Minibinder variants against the PX domain of MVP1

The target is the PX domain of sorting nexin MVP1 from Candida albicans.

Target sequence: GIDLIKIKEVPEKEGIIFKHINYMITHDLKIGGTSSGTKKVIRRYSDFVWLMEYLLEKYPFRVIPGLPPKKFTGASPDSQFLQRRRRGLHRFLNQLIKHPILSQEPIVQSFLTVPTDLT

Starting binder: GAILRLAESILEALQDAAAKGSKNRFPIFLAQLQVEFLQSQPKRPEYEKLIKQFKEVKAILEKNAQ

A model of the two together, with the target as the first chain:
């Protein structure tokens, strides 16, 4: 089907050491009666974990999409690990927005619209 | 109305996260956004009550995240 969400890695480094991997999520989905138009939000892997755990608790009898692995081997993640994680996060979100019940969950909608830096 | 029902649903989720000792940053941002959104609306007693509740849950979430 058509890809409705884009996810791009935005690495945050200090010198030669990765501090965090940020994920820029871009979409133009019409969510909750808010204005249409392209939305961009920044999330970290731990934010996806929080969302998945919330959904698992609230919907114990439904199949909740899984997340890619948290752990990597070595001193820093390589490009293959990061690419697999990004693809898994992308699949997770696409499955959520296509789900007739989960897509209507206010927390899922907020995850796609709430900015990390408030102005 | 729809604003109240959405805000109450979000508040319930954040209160649950706070009660469980969540250390995640996203619920903190969500709580702050709800405060700012409700403050931008015409004043109503229902909104003022929710603003207070979101500020309270935000404080707990921030303490958990320390």
């Amino acid at each position: 089907g058509i890809d409705l969400i884009k996810i791009k890695e935005v690495p945050e480094k200090e010198g030669i050491i990765f501090k965090h991997i940020n994920y820029m999520i871009t979409h133009d989905l019409k969510i909750g009666g808010t204005s249409s138009g392209t939305k961009k939000v920044i999330r970290r892997y731990s934010d996806f974990v929080w969302l998945m755990e919330y959904l698992l608790e609230k919907y114990p009898f439904r199949v909740i999409p899984g997340l890619p692995p948290k752990k990597f081997t070595g001193a820093s993640p390589d490009s293959q690990f990061l690419q697999r994680r990004r693809r898994g996060l992308h699949r997770f979100l696409n499955q959520l927005i296509k789900h007739p019940i989960l897509s209507q969950e206010p927390i899922v909608q907020s995850f796609l619209t709430v900015p990390t830096d408030l102005t | 109305g729809a604003i109240l029902r959405l805000a109450e649903s979000i508040l319930e989720a954040l209160q649950d996260a706070a009660a469980k000792g969540s250390k995640n940053r996203f619920p903190i941002f969500l709580a702050q956004l709800q405060v700012e959104f409700l403050q931008s609306q015409p004043k109503r007693p229902e909104y003022e009550k929710l603003i207070k509740q979101f500020k309270e849950v935000k404080a707990i979430l921030e303490k958990n995240a320390q």

All structures are computed, and each mutation's effect is inferred from how a prediction model scores the interface, not measured.

Q: What does P27M do in the binder's second helix?

A: Predicted binding hardly changes, so the starting design stays. Methionine rests against target W50 just as proline does, suggesting that either nonpolar side chain suits this aromatic ring.

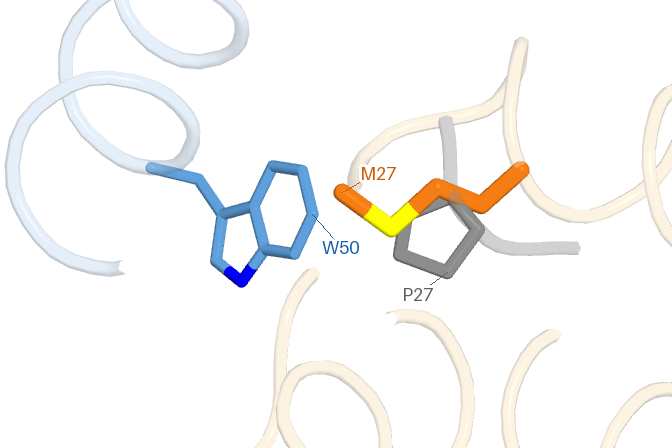
P27M beside target W50, with the old side chain gray, the new one orange and target residues blue. In every panel, a dashed line is a polar contact in that particular model; some don't hold up in repeat predictions, and the text doesn't count them.

Q: How does R25E, a charge reversal in the same helix, fare?

A: It comes out level and is not kept. Arginine forms a salt bridge with target D47 but sits near the positive target R44, while glutamate makes no lasting contact. Losing an attraction and a repulsion together may cancel out.

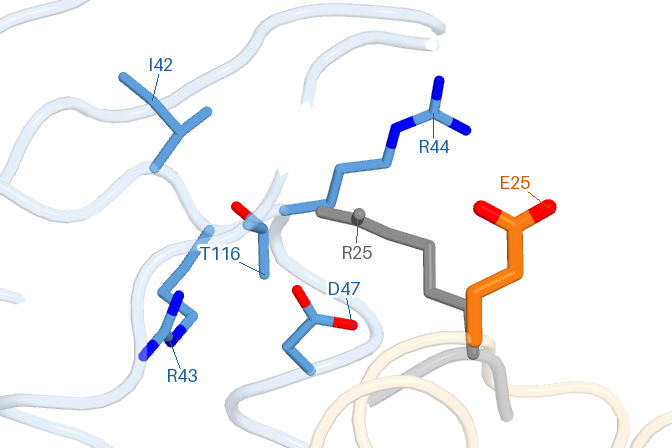
R25E with target I42, R43, R44, D47 and T116.

Q: What about K20R in the first helix, S22F in the following loop and L33V in the second helix?

A: This candidate ties by the score and is set aside. Arginine preserves the salt bridge to target E57, and valine still meets target V114. Phenylalanine covers target W50 and Y54, where serine only grazes W50, yet the combination shows no net benefit.

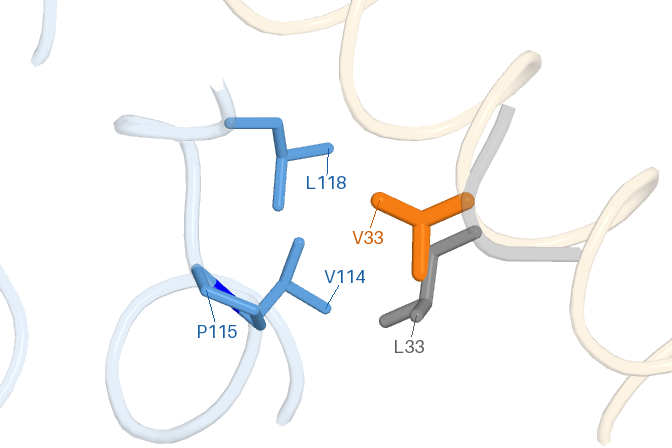
L33V with target V114, P115 and L118.

Q: Does L30M in the second helix make a difference?

A: It is expected neither to help nor to hurt, so leucine stays. Methionine keeps the contact with target S110 and also reaches W50 and I107, but binder F26 loses its own contact with S110, a possible trade-off.

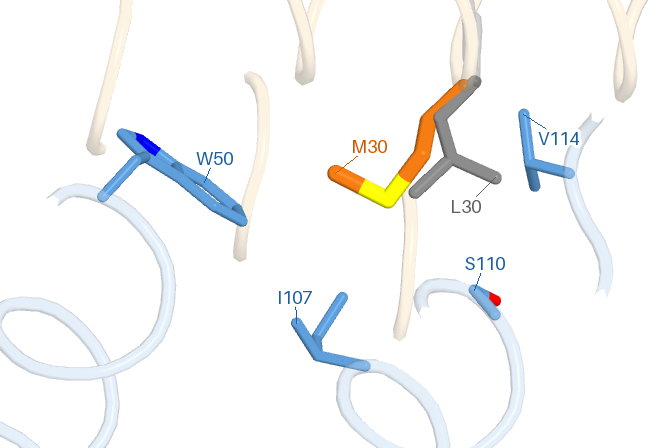
L30M with target W50, I107, S110 and V114.

Q: What happens with L6R in the first helix, N24A in the loop and R25Q just beyond it?

A: The candidate is predicted to bind better and becomes the best design so far. Position 6 still touches target P106, and alanine stays against target W50 while giving up asparagine's hydrogen bond to the target S46 backbone. Glutamine loses the salt bridge to target D47 but hydrogen-bonds to target R44, and binder Q25 and F26 both gain backbone hydrogen bonds to D47. Replacing charge repulsion with hydrogen bonds is a plausible explanation, though no single mutation can take the credit.

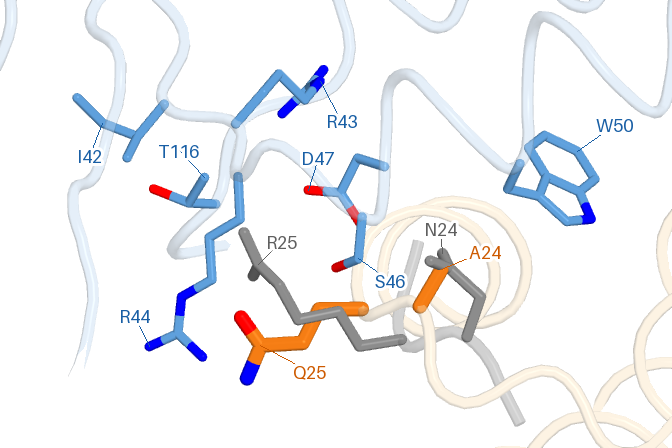
R25Q and N24A with target R44, S46, D47 and W50.

Q: On this new background, what does R6S do?

A: It probably hurts predicted binding, and arginine is retained. The short serine scarcely reaches target P106, against which the longer arginine lies.

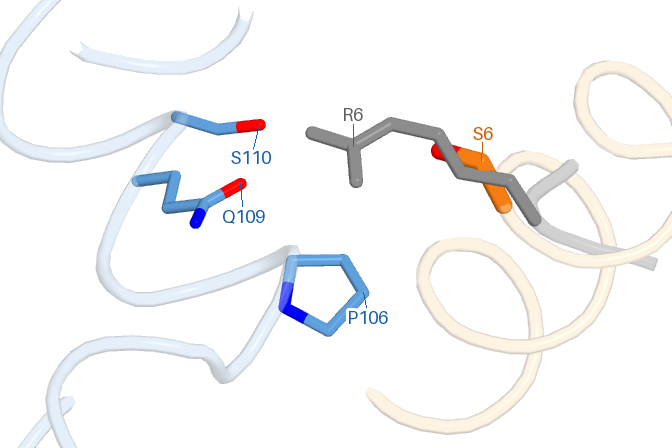
R6S with target P106, Q109 and S110.

Q: How do three smaller residues, R6A, D16S and Q25G, fare together?

A: The prediction is about even, and none is adopted. Alanine still touches target P106. In the first helix, serine replaces aspartate's repulsion of target E57 with a hydrogen bond and also meets target Y54. Glycine keeps the backbone bond to target D47 but loses target R44, so gains and losses may balance.

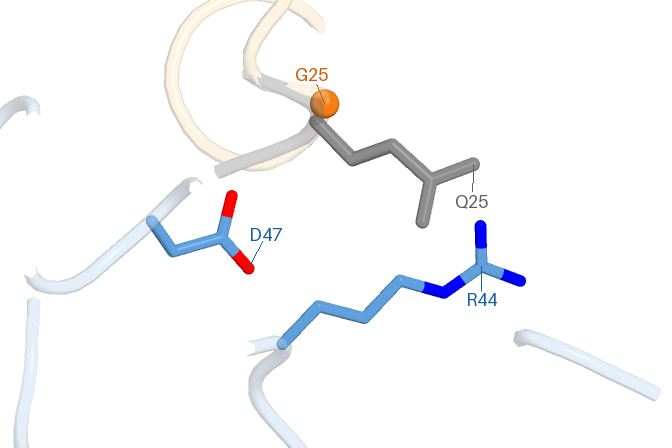
Q25G with target R44 and D47.

Q: What if A24Y puts an aromatic ring in the loop?

A: The result is a poorer predicted binder, so alanine stays. Beyond target W50, tyrosine reaches S46 and V49 and hydrogen-bonds to E53. However, binder Q25 loses its backbone bond to target D47, and binder F29 leaves target T116. The ring may gain its contacts by displacing its neighbours.

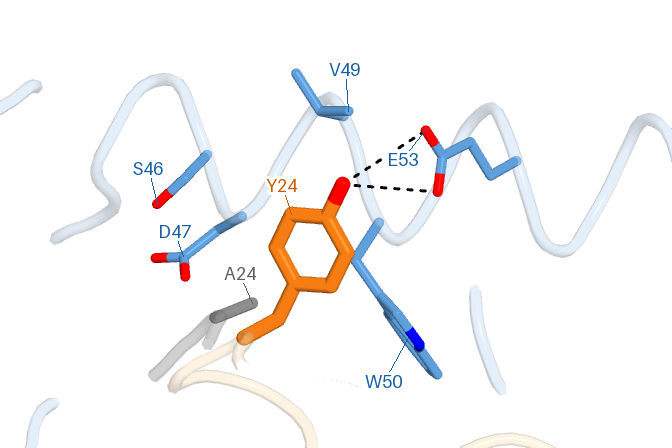
A24Y with target S46, V49, W50 and E53.

Q: What comes of combining K20R with F26D and Q32M in the second helix?

A: This candidate falls far behind in the prediction and is dropped. It cannot be placed reliably on the target, so its contacts are unknown. F26D is the likeliest cause, since it puts a charge where phenylalanine nestles among target W50, F111 and V114, beside the acidic D47. Still, the mutations at K20, which pairs with target E57, and Q32, which touches target L118, could contribute.

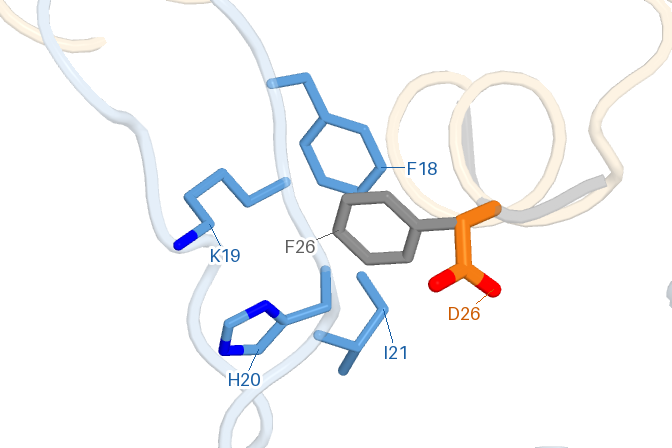
F26D, with the old binder laid onto the new pose, near target F18, K19, H20 and I21.

Q: How does A24W do alongside L33V and E36V in the second helix?

A: It roughly matches the best design so far, which stands. Tryptophan spreads from target W50 to S46 and V49, and as with tyrosine, binder Q25 loses its backbone bond to target D47. Position 33 keeps target V114, while position 36 loses only a glancing contact with target L118. The contacts do not clearly explain why this candidate fares differently from A24Y.

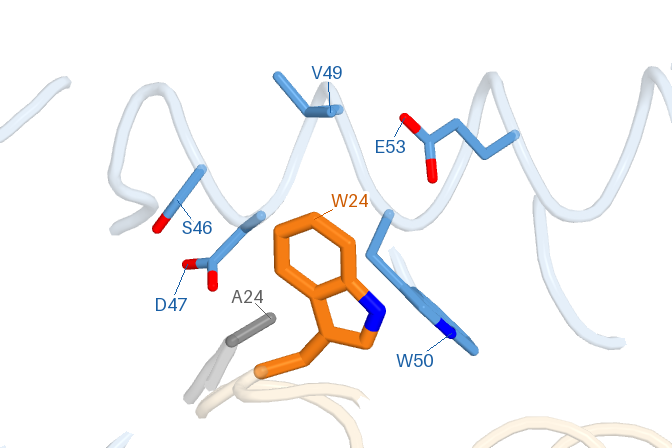
A24W with target S46, D47, V49 and W50.

Q: Does R44T, in a later loop of the binder, matter?

A: It comes out slightly ahead in the prediction and is carried forward. Neither residue makes a steady contact with the target, so the contacts leave this small gain unexplained.

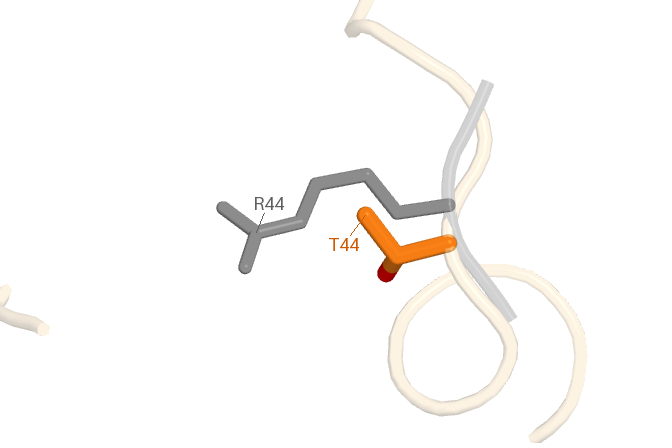
Binder mutation R44T, with no target residue near enough to draw.

Q: What is the effect of A24H, F29Y and L30Y together?

A: They are expected to hurt greatly and are discarded. The original residues meet target W50, T116 and S110, respectively, but the candidate has no dependable docked arrangement. Three larger side chains may crowd the interface, although their effects cannot be separated here.

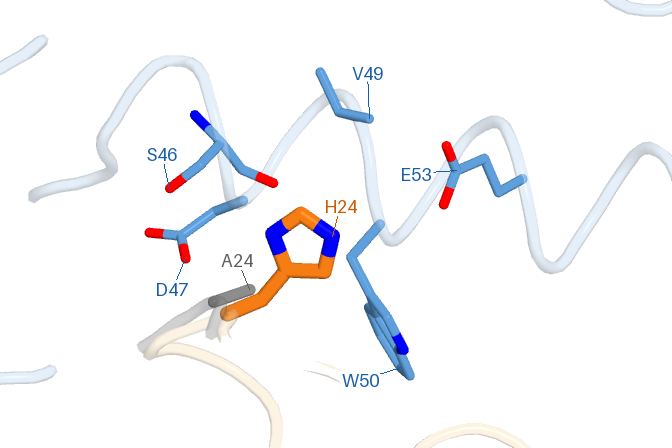
A24H with target S46, D47, W50 and E53.

Q: And F29Y alone, in the second helix?

A: It is probably inferior by the score and is not kept. Tyrosine lies against target T116 as phenylalanine does, and binder Q32 and L33 gain contact with target L118. Nothing in these contacts shows why the added hydroxyl would be costly.

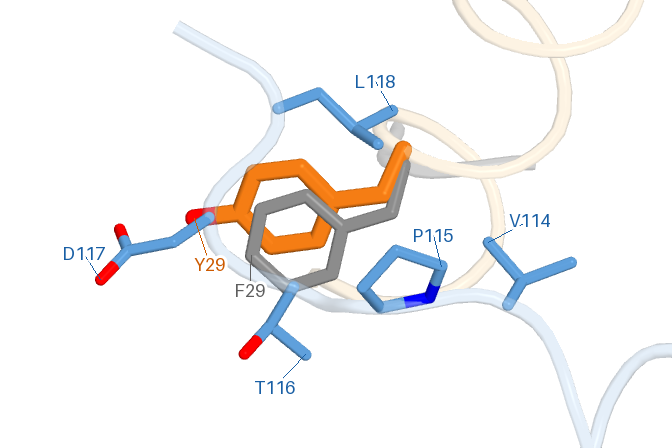
F29Y with target residues V114 through L118.

Q: How does R6S fare with binder T44 in place?

A: It is predicted to bind worse, so arginine remains. Here arginine both touches target P106 and hydrogen-bonds to target Q109. Serine only brushes P106 and loses that bond, which suggests that reach is useful at this position.

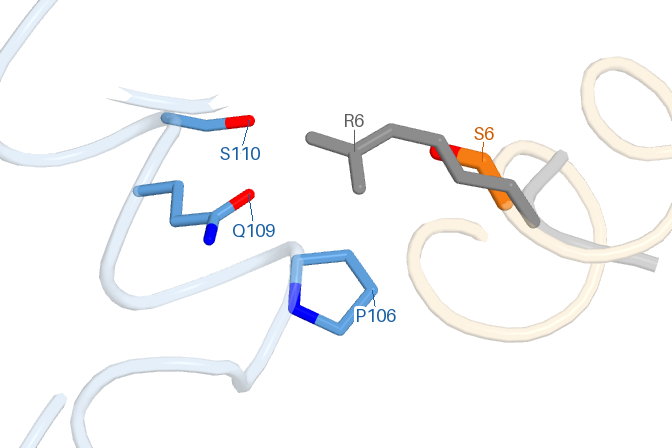
R6S beside target P106, Q109 and S110.

Q: What does P27S do early in the second helix?

A: It gives a much poorer predicted binder, and proline stays. Serine loses the contact with target W50, and binder A24 comes away from that ring too. Since methionine is tolerated in the starting design, the need seems to be for nonpolar surface more than for proline itself.

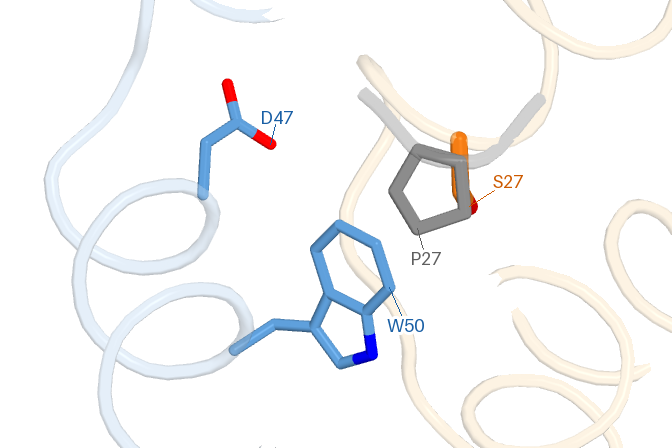
P27S with target D47 and W50.

Q: What about R6A with F29L and V35I in the second helix?

A: The set comes out behind in the prediction and is left out. Alanine loses target P106 and Q109, leucine keeps target T116 and adds L118, and position 35 has no steady contact either way. The loss at position 6 may matter, but R6A also appears in a candidate that ties, so the cause is uncertain.

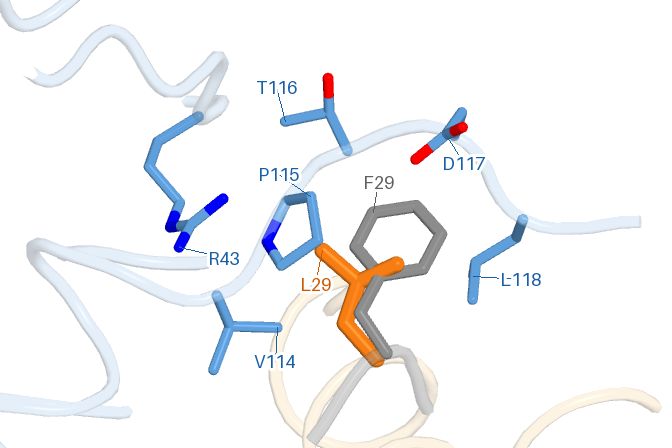
F29L with target V114, T116, D117 and L118.

Q: What happens when F29D swaps the ring for a small acidic side chain?

A: The candidate is predicted to bind better, and the mutation is kept. Aspartate touches target T116 just as phenylalanine does, so no new contact accounts for the gain. A small polar residue may simply sit more comfortably beside this target loop than a bulky ring.

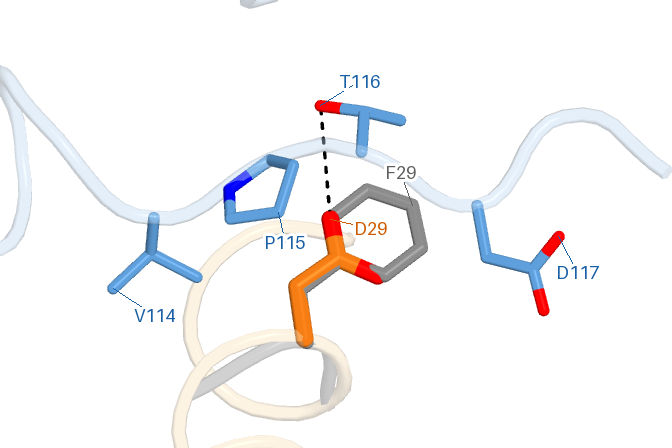
F29D with target V114, P115, T116 and D117.

The best design overall carries L6R, N24A, R25Q, F29D and R44T. It is predicted to bind far better than the start, with a confidently modelled interface.

Final binder: GAILRRAESILEALQDAAAKGSKAQFPIDLAQLQVEFLQSQPKTPEYEKLIKQFKEVKAILEKNAQ

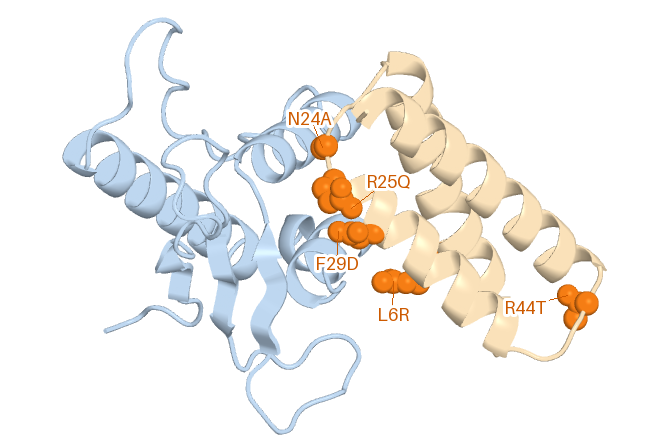
The final complex, with the target pale blue, the binder pale orange and side chains that differ from the start as orange spheres.

The predictions favor a binder that surrounds target W50 with nonpolar side chains, here A17, A24, F26 and P27, with the F26 ring also reaching target F111 and V114. Beside this core, they favor backbone hydrogen bonds from binder positions 25 and 26 to target D47, with a neutral residue such as glutamine at 25. At the edges, the preferred design has a long arginine at 6 against target P106, a positive residue at 20 paired with target E57, aspartate at 29 beside target T116, and an aliphatic residue at 33 on target V114.

The predictions argue against serine at binder positions 27 or 6, and against tyrosine at 24 and probably at 29. On the evidence of combined mutations only, they also discourage placing a charge at 26 or enlarging positions 24, 29 and 30 all at once.